# An antibody Fv against a Paracoccus XRE family regulator

The target was a DNA-binding XRE family transcriptional regulator from Paracoccus, possibly a single domain of it.

Target sequence: MRFRIKEHRTRLGWTQDHLAKASGLTKGYLSLLEHGKRDPSAEALRSLAAAFGVDVTEMIEPDSAEAQDAIDHLAVYMKLDPEDKVAVSRIARKMLPNGDP

Starting Fv, with heavy (HC) and light (LC) chains each numbered sequentially: VH: EVQLLESGGRLVQPGGSLTLSCAASGFTFSDYPMSWLRQAPGKGLEWVSGIEPDPDIIYYAASVKGRFTISRDNSKNTLYLQMNSLTADDTAVYYCAKLLDEYIVTYGLDYWGQGTLVTVSS VL: DIQMTQSPSTLSASVGDRVNITCRASQSITDFLAWYQQKPGKAPKFLMYKASNLHTGVPSRFSGSGSGTEFTLTISSLQPDDFATYYCQHFDADYLTFGQGTKVEIK

The two are predicted to dock like this:
């Protein structure tokens, strides 16, 4: 799995120093993340997304058509009102194969 | 349990030099950013210097830059502060402190040592 | 550089009082703010981070609020153990700044 950290930073014209200030992450950690030497923790990913002003789903680079479809679905789901999220989840659960051991 | 133990504080003449040490235990020292802070008698807290787990990533307050050198020995779990060209304005209790998080610096400093007193006086 | 200004500098209060301490940043720091408590002769004790997240073991009578440039530490019912000096602190990626402190003393 690949994370769009350098892509968003470059899009904004930011240095790594600027991203460190905006995200509250250490410079050493950002270097590791951008060079692919470590995956971001869930909290680091949220902090980066907030700093870039994007949804977490925009931080993930899909490596298949199925992964892209999942990300697209999640992006729509996250924008739904809470009541509609419950309704969508209820429908999705009913579509699961019946036969759970 | 996390423990930080500063040592090396003493009386020093103006223009003199001094090295402080901080012995760390109870956590994986090499994973955490560390800081030196100080407090002059009867005054508030002042940050002095910081160092990331990568010992080459170092930060200084403007008031000490060029005179103080922070370093760490991750194999000995020890943080250092070398202080040169000392003046009366450097008289303070010096604390070492650990960041709460390995990566998120904005969470703050969760463990502090007891402090060591440096007095710069003729 | 960002300056942190606390008010009041000294606050006199009685046990049971509600106490508010204000910290103001010279420019927006979002919620990148921590609070510390210090008693005479002792090292600072960490209270909370990101303006309002209590550190483990801090009594629930402590709370924090604010974002941007103005932040408040509240003690809902002051206890004898709470007479101390309180500091706000901001961390930039390469610079850490404390407010000048607020001393809470017995009335």
């Amino acid at each position: 799995m690949r994370f769009r950290i350098k892509e968003h930073r470059t899009r904004l014209g930011w240095t790594q120093d600027h991203l460190a200030k905006a995200s509250g992450l250490t410079k050493g950690y950002l270097s590791l993340l951008e060079h692919g030497k470590r995956d971001p923790s869930a909290e680091a990913l949220r902090s980066l997304a907030a700093a870039f002003g994007v949804d977490v789903t925009e931080m993930i680079e899909p490596d298949s058509a199925e992964a892209q479809d999942a990300i697209d679905h999640l992006a729509v789901y996250m924008k739904l009102d809470p009541e509609d999220k419950v309704a969508v989840s209820r429908i999705a659960r009913k579509m699961l194969p019946n036969g759970d051991p | 349990e996390v423990q930080l133990l500063e040592s090396g504080g003493r009386l020093v003449q103006p223009g003199g030099s001094l090295t402080l040490s901080c012995a760390a235990s109870g956590f994986t020292f090499s994973d955490y950013p560390m800081s030196w802070l100080r407090q002059a008698p009867g005054k508030g807290l002042e940050w002095v210097s910081g160092i990331e787990p990568d010992p080459d990533i170092i930060y200084y307050a403007a008031s000490v830059k060029g005179r103080f050198t922070i370093s760490r020995d991750n194999s000995k779990n020890t943080l250092y502060l070398q202080m040169n060209s000392l003046t009366a304005d450097d008289t303070a209790v010096y604390y070492c402190a650990k960041l709460l998080d390995e990566y998120i610096v904005t969470y703050g400093l969760d463990y502090w040592g007891q402090g060591t007193l440096v007095t710069v006086s003729s | 550089d960002i300056q942190m200004t606390q008010s009041p500098s000294t606050l006199s209060a009685s046990v049971g009082d509600r106490v508010n301490i204000t910290c103001r940043a010279s420019q927006s720091i979002t919620d990148f703010l921590a609070w510390y408590q210090q008693k005479p002769g002792k090292a600072p004790k960490f209270l909370m981070y990101k303006a309002s997240n209590l550190h483990t073991g801090v009594p629930s009578r402590f709370s924090g609020s604010g974002s941007g440039t103005e932040f408040t530490l509240t003690i809902s019912s002051l206890q004898p153990d709470d007479f101390a000096t309180y500091y706000c602190q901001h961390f930039d990626a390469d610079y850490l700044t404390f407010g000048q402190g607020t001393k809470v003393e017995i009335k």

Every structure and binding outcome here was computed, not measured.

## HC I57M + Y59M + I104V

HC Ile57 and Tyr59 lay against target Lys27, and HC Ile104 against target Leu25 and Glu43. After these swaps, the predicted affinity was lower. The mutant could not be placed reliably, so its contacts offered no explanation, and the starting design remained the current lead.

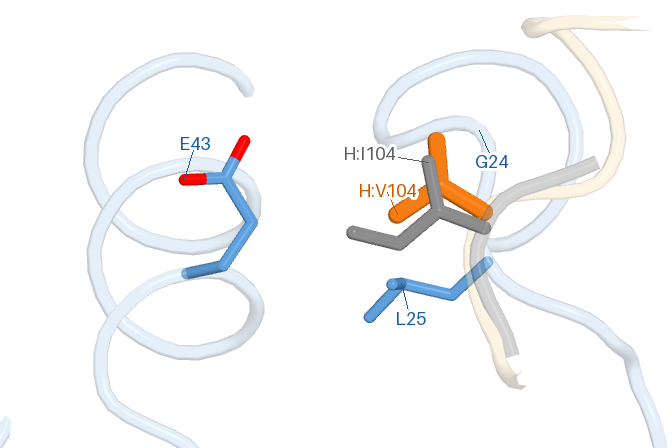
HC I104V near target Gly24, Leu25 and Glu43, with the old side chain gray, the new one orange and the target blue. These views use one predicted model apiece and draw its polar contacts as dashes; the text follows the consensus of the predictions, so the two can differ.

## HC V105L + Y107L

HC Val105 touched target Gly24 and Thr26, with a main-chain hydrogen bond to Gly24, while HC Tyr107 leaned on and hydrogen-bonded to target Glu43. Owing to the two swaps, the modelled complex weakened. Leu105 kept the main-chain bond, but Leu107 made no lasting contact, and LC Phe32 slipped off target Ser23 and Gly24. Leucine cannot hydrogen-bond to a carboxylate, which may have been part of the cost.

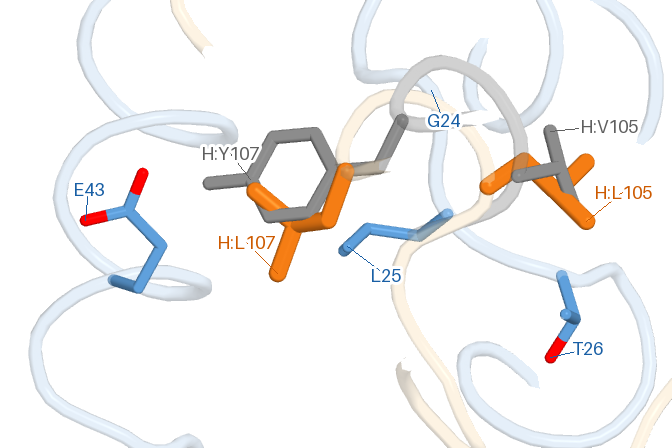
HC V105L + Y107L with target Gly24, Leu25, Thr26 and Glu43.

## HC Y107D

This mutant changed only HC Tyr107, the partner of target Glu43. Following the swap, the target was predicted to be bound less well than by the current lead. Both Asp107 and HC Asp101 now sat near Glu43, so charge repulsion had probably replaced a favorable hydrogen bond.

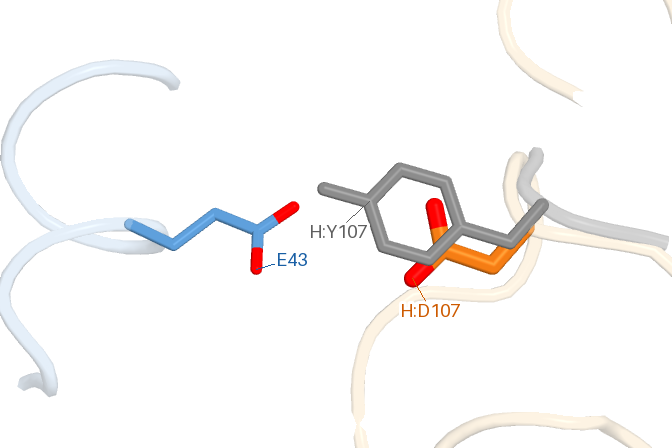
HC Y107D beside target Glu43.

## HC Y103H

HC Tyr103 made a main-chain hydrogen bond with target Thr26, rested on Tyr29 and hydrogen-bonded to Arg38. Due to the swap, the predicted interaction was reinforced, and this mutant became the current lead. His103 kept the Thr26 and Tyr29 contacts but not the Arg38 bond. The smaller ring may have fitted more easily, though no new contact at this position explained the gain.

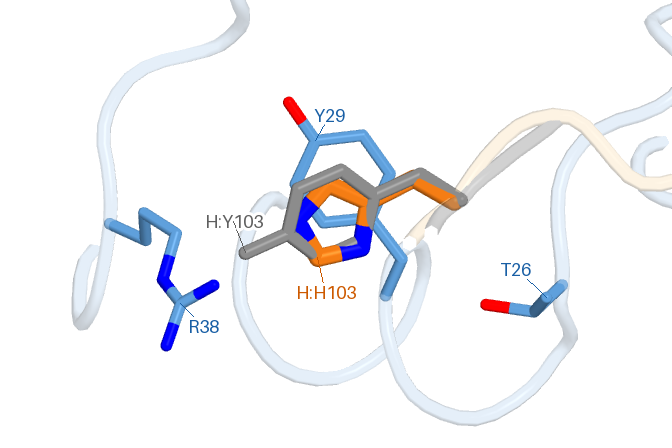
HC Y103H with target Thr26, Tyr29 and Arg38.

## HC E52D + I57L + V105P

HC Glu52 touched target Thr26 and hydrogen-bonded to the backbone of Lys27 and Gly28, residues that HC Ile57 only grazed. HC Val105 held the main-chain bond to target Gly24. This mutant's predicted affinity was far below the current lead's, and no dependable binding mode emerged. Aspartate has less reach than glutamate and proline lacks an amide hydrogen, so either could have disrupted the backbone bonding.

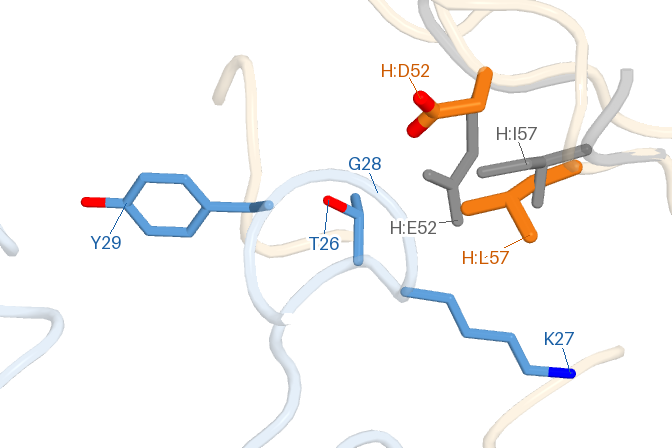
HC E52D + I57L laid onto the earlier design's pose, with target Thr26, Lys27, Gly28 and Tyr29.

## HC E102P + LC N53T

HC Glu102 only brushed target Thr26, and LC Asn53 had no persistent target contact. With the binder carrying both swaps, its affinity was expected to hold about steady. Pro102 and Thr53 were just as peripheral, which probably explained the tolerance. Neither was carried forward.

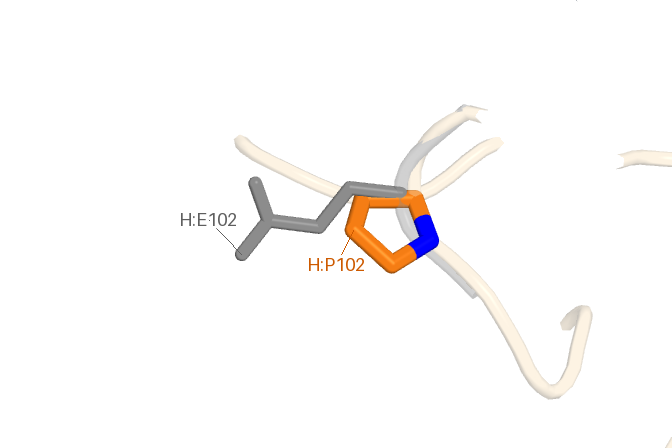
HC E102P, with no target residue close enough to be drawn.

## HC H103K + LC D94Y

HC His103 engaged target Thr26 and Tyr29, and in the current lead LC Asp94 formed a salt bridge with target Lys21. After these swaps, the computed affinity was much lower, and the complex had no well-defined arrangement. Lysine could have been repelled by nearby target Arg38, and tyrosine could not preserve the salt bridge, but the two effects were not separable.

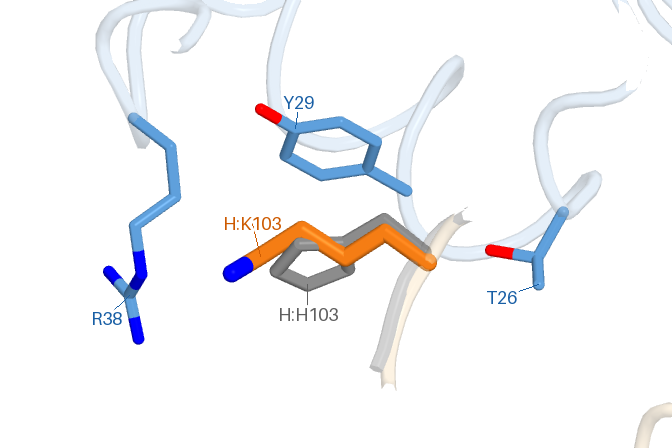
HC H103K with target Thr26, Tyr29 and Arg38.

## HC E52D + LC A93G

HC Glu52 bonded to the backbone of target Lys27 and Gly28, while LC Ala93 sat against target Ala20 and Lys21. Owing to this pair, the predicted complex weakened greatly. Asp52 hydrogen-bonded to target Thr26 instead, apparently too short for the original bonds. Gly93, lacking alanine's methyl group, lost its hold on the target, and HC Val105 no longer nestled against Gly24. Either swap could have been responsible.

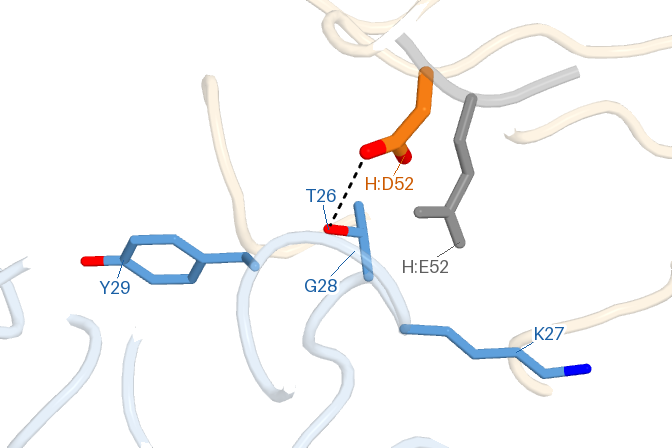
HC E52D with target Thr26, Lys27, Gly28 and Tyr29.

## HC T106S + LC F32I + LC D92G

HC Thr106 touched target Gly24, LC Phe32 covered Ser23 and Gly24, and LC Asp92 by now only skimmed Lys21. Following these swaps, the target was predicted to be bound better than by the current lead, and all three were carried forward.

Ser106 made a main-chain hydrogen bond with Gly24. Neither Ile32 nor Gly92 kept a regular contact, but LC Phe91 settled onto Lys21 and Gly24. Smaller side chains may have let the Fv reseat itself, even though HC Tyr59 left target Lys27 and LC Lys50 approached the like-charged target Arg46.

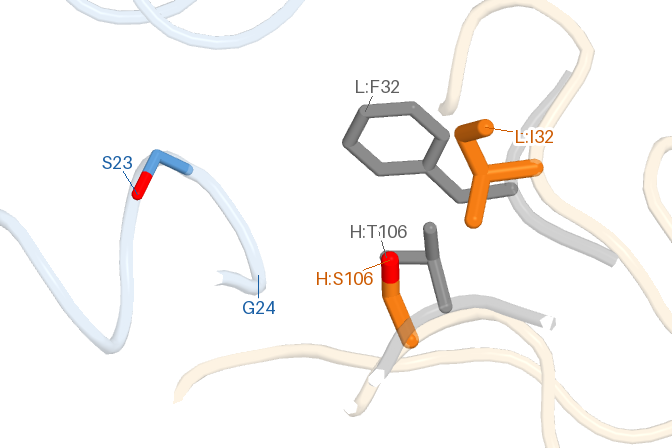
LC F32I + HC T106S with target Ser23 and Gly24, the old binder laid onto the new pose.

## HC I57L

HC Ile57 rested against target Lys27. Due to the swap, the modelled interaction was undermined. Leu57 still touched Lys27, and HC Tyr59 rejoined it, so the contacts did not explain the loss. Isoleucine's branching near the backbone may simply have suited this loop better.

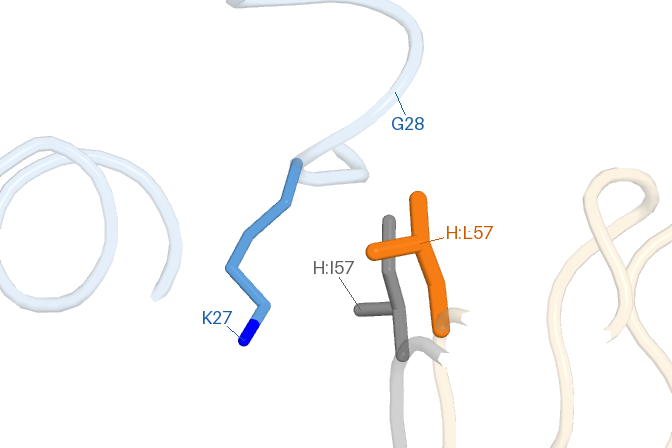
HC I57L with target Lys27 and Gly28.

## HC H103E + S106L

In the current lead, HC His103 hydrogen-bonded to target Arg38 as well as engaging Thr26 and Tyr29, and HC Ser106 bonded to the Gly24 backbone. This mutant's predicted affinity was far lower, with no credible docked position. Glutamate might have paired with Arg38, but it removed the ring from Tyr29, and leucine may have been too bulky beside Gly24.

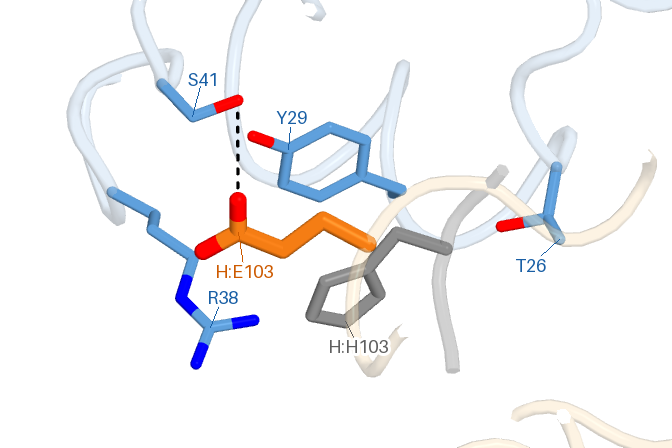
HC H103E with target Thr26, Tyr29, Arg38 and Ser41.

## LC F91Q

LC Phe91 lay across target Lys21 and Gly24. With glutamine there, the binder's affinity was expected to fall sharply. Gln91 found no stable partner, and HC Val105 came away from target Thr26. A flexible polar side chain probably could not replace a flat ring against lysine's aliphatic stem and an exposed glycine.

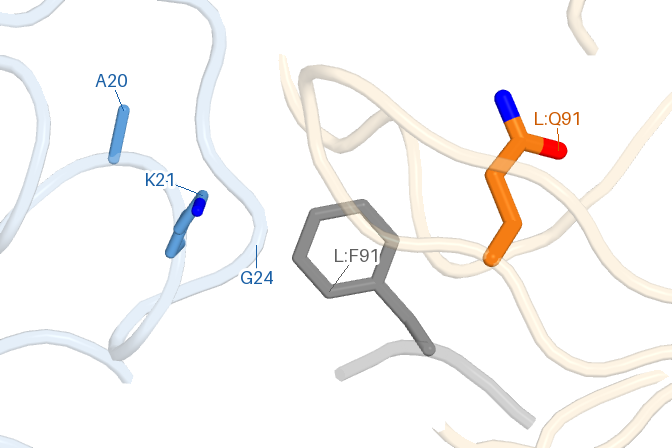
LC F91Q with target Ala20, Lys21 and Gly24.

## HC Y107N

HC Tyr107 still hydrogen-bonded to target Glu43. After the swap, the predicted affinity was lower. Asn107 made that bond too, so a donor alone was apparently not enough. Tyrosine's reach or rigid ring may also have mattered.

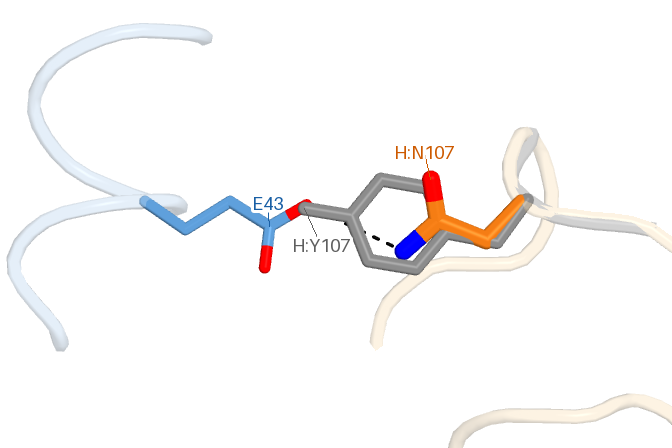
HC Y107N beside target Glu43.

## HC L99N + LC I32F

Neither HC Leu99 nor LC Ile32 was in consistent contact with the target. Owing to these swaps, the computed complex strengthened, and the mutant became the current lead. The restored Phe32 covered target Ala22, Ser23 and Gly24, HC Ser106 closed in on Gly24, and LC Ala93 gained a backbone hydrogen bond to Lys21, though HC Val105 left Thr26. The ring was the more obvious contributor, but an indirect effect of Asn99, which stayed off the target, could not be excluded.

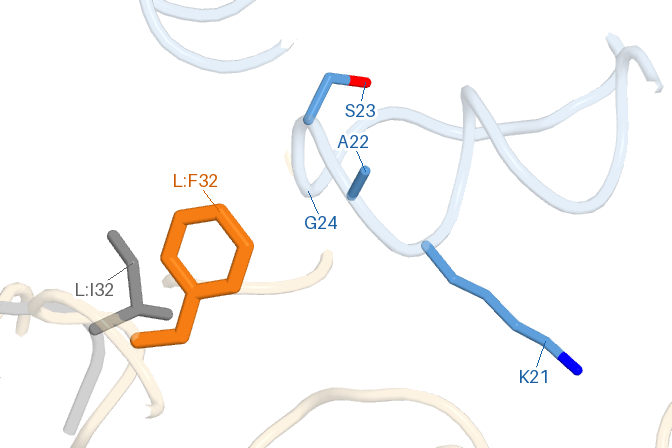
LC I32F with target Lys21, Ala22, Ser23 and Gly24, the old binder laid onto the new pose.

## HC Y107F + LC F32L + LC G92Y

HC Tyr107 bonded to target Glu43, LC Phe32 spanned Ala22 to Gly24, and LC Gly92 just reached Lys21. Following these swaps, predicted binding was far worse than for the current lead. Phe107, without the hydroxyl, only grazed Glu43, and Leu32 made glancing contact with Ala22 and Ser23. Tyr92 did not engage the target, and LC Ala93 lost its bond to Lys21. Any of these losses could have contributed.

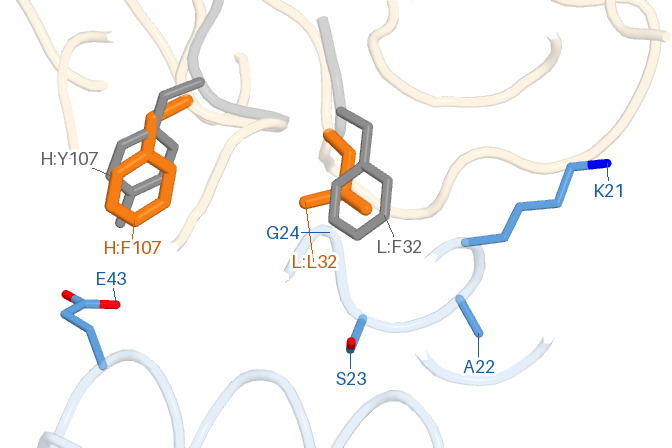
LC F32L + HC Y107F with target Lys21, Ala22, Ser23, Gly24 and Glu43.

## LC G92D

This swap returned the starting aspartate to LC position 92, where glycine had only slight contact with target Lys21. Due to it, the predicted interaction was severely undermined. Asp92 formed a salt bridge with Lys21, but the backbone bond from LC Ala93 vanished, as it had in the Tyr92 mutant. Glycine probably allowed a close approach or loop conformation worth more than an exposed ion pair.

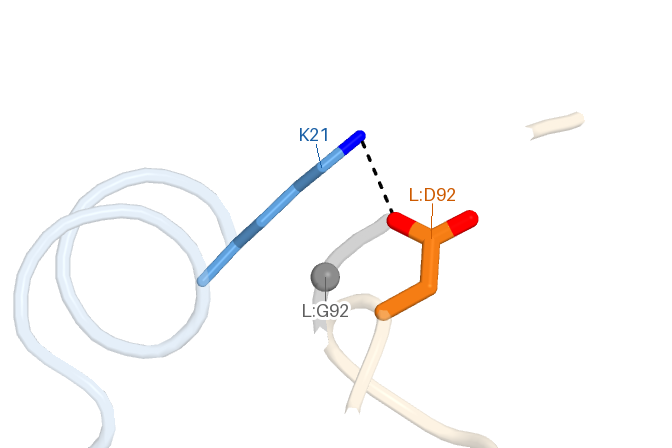
LC G92D beside target Lys21.

## What the predictions favored

The best design overall carried HC L99N + HC Y103H + HC T106S + LC D92G. It was predicted to bind far better than the start, with moderate confidence in the modelled interface.

Final sequence: VH: EVQLLESGGRLVQPGGSLTLSCAASGFTFSDYPMSWLRQAPGKGLEWVSGIEPDPDIIYYAASVKGRFTISRDNSKNTLYLQMNSLTADDTAVYYCAKNLDEHIVSYGLDYWGQGTLVTVSS VL: DIQMTQSPSTLSASVGDRVNITCRASQSITDFLAWYQQKPGKAPKFLMYKASNLHTGVPSRFSGSGSGTEFTLTISSLQPDDFATYYCQHFGADYLTFGQGTKVEIK

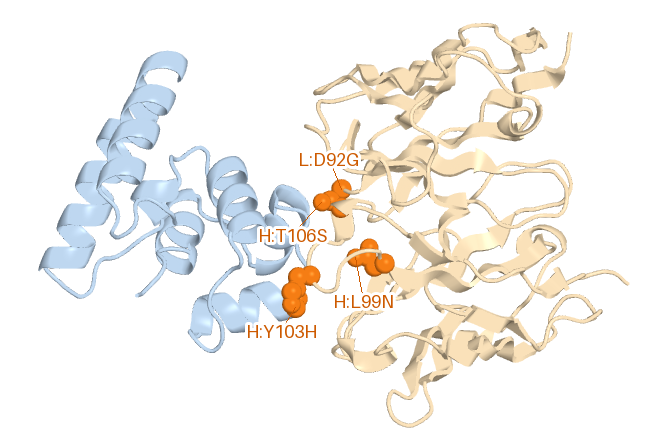
The whole final complex, with the target pale blue, the binder pale orange and the side chains that differ from the start as orange spheres.

The predictions favored recognition of the target's backbone from Lys21 to Gly28. HC His103, Val105 and Ser106 paired their main chain with the Gly24 to Thr26 loop, the long carboxylate of HC Glu52 reached Lys27 and Gly28, and LC Ala93 bonded to Lys21, apparently helped by glycine at LC 92.

Around these bonds, the models preferred flat aromatics at LC 32 and 91 over the Lys21 to Gly24 patch, histidine at HC 103 against target Tyr29, and isoleucine at HC 57 against Lys27. HC Ile104 lay against target Leu25 and Glu43, and that glutamate was best served by HC Tyr107, with LC Lys50 adding a salt bridge in the final model.

The predictions argued against an acid or a short donor at HC 107, a polar replacement for LC Phe91, and trading LC Gly92 for a salt bridge. Shortening HC Glu52, charging HC 103, or placing proline at HC 105 or bulk at HC 106 also looked unfavorable, though those swaps were only tested in combinations.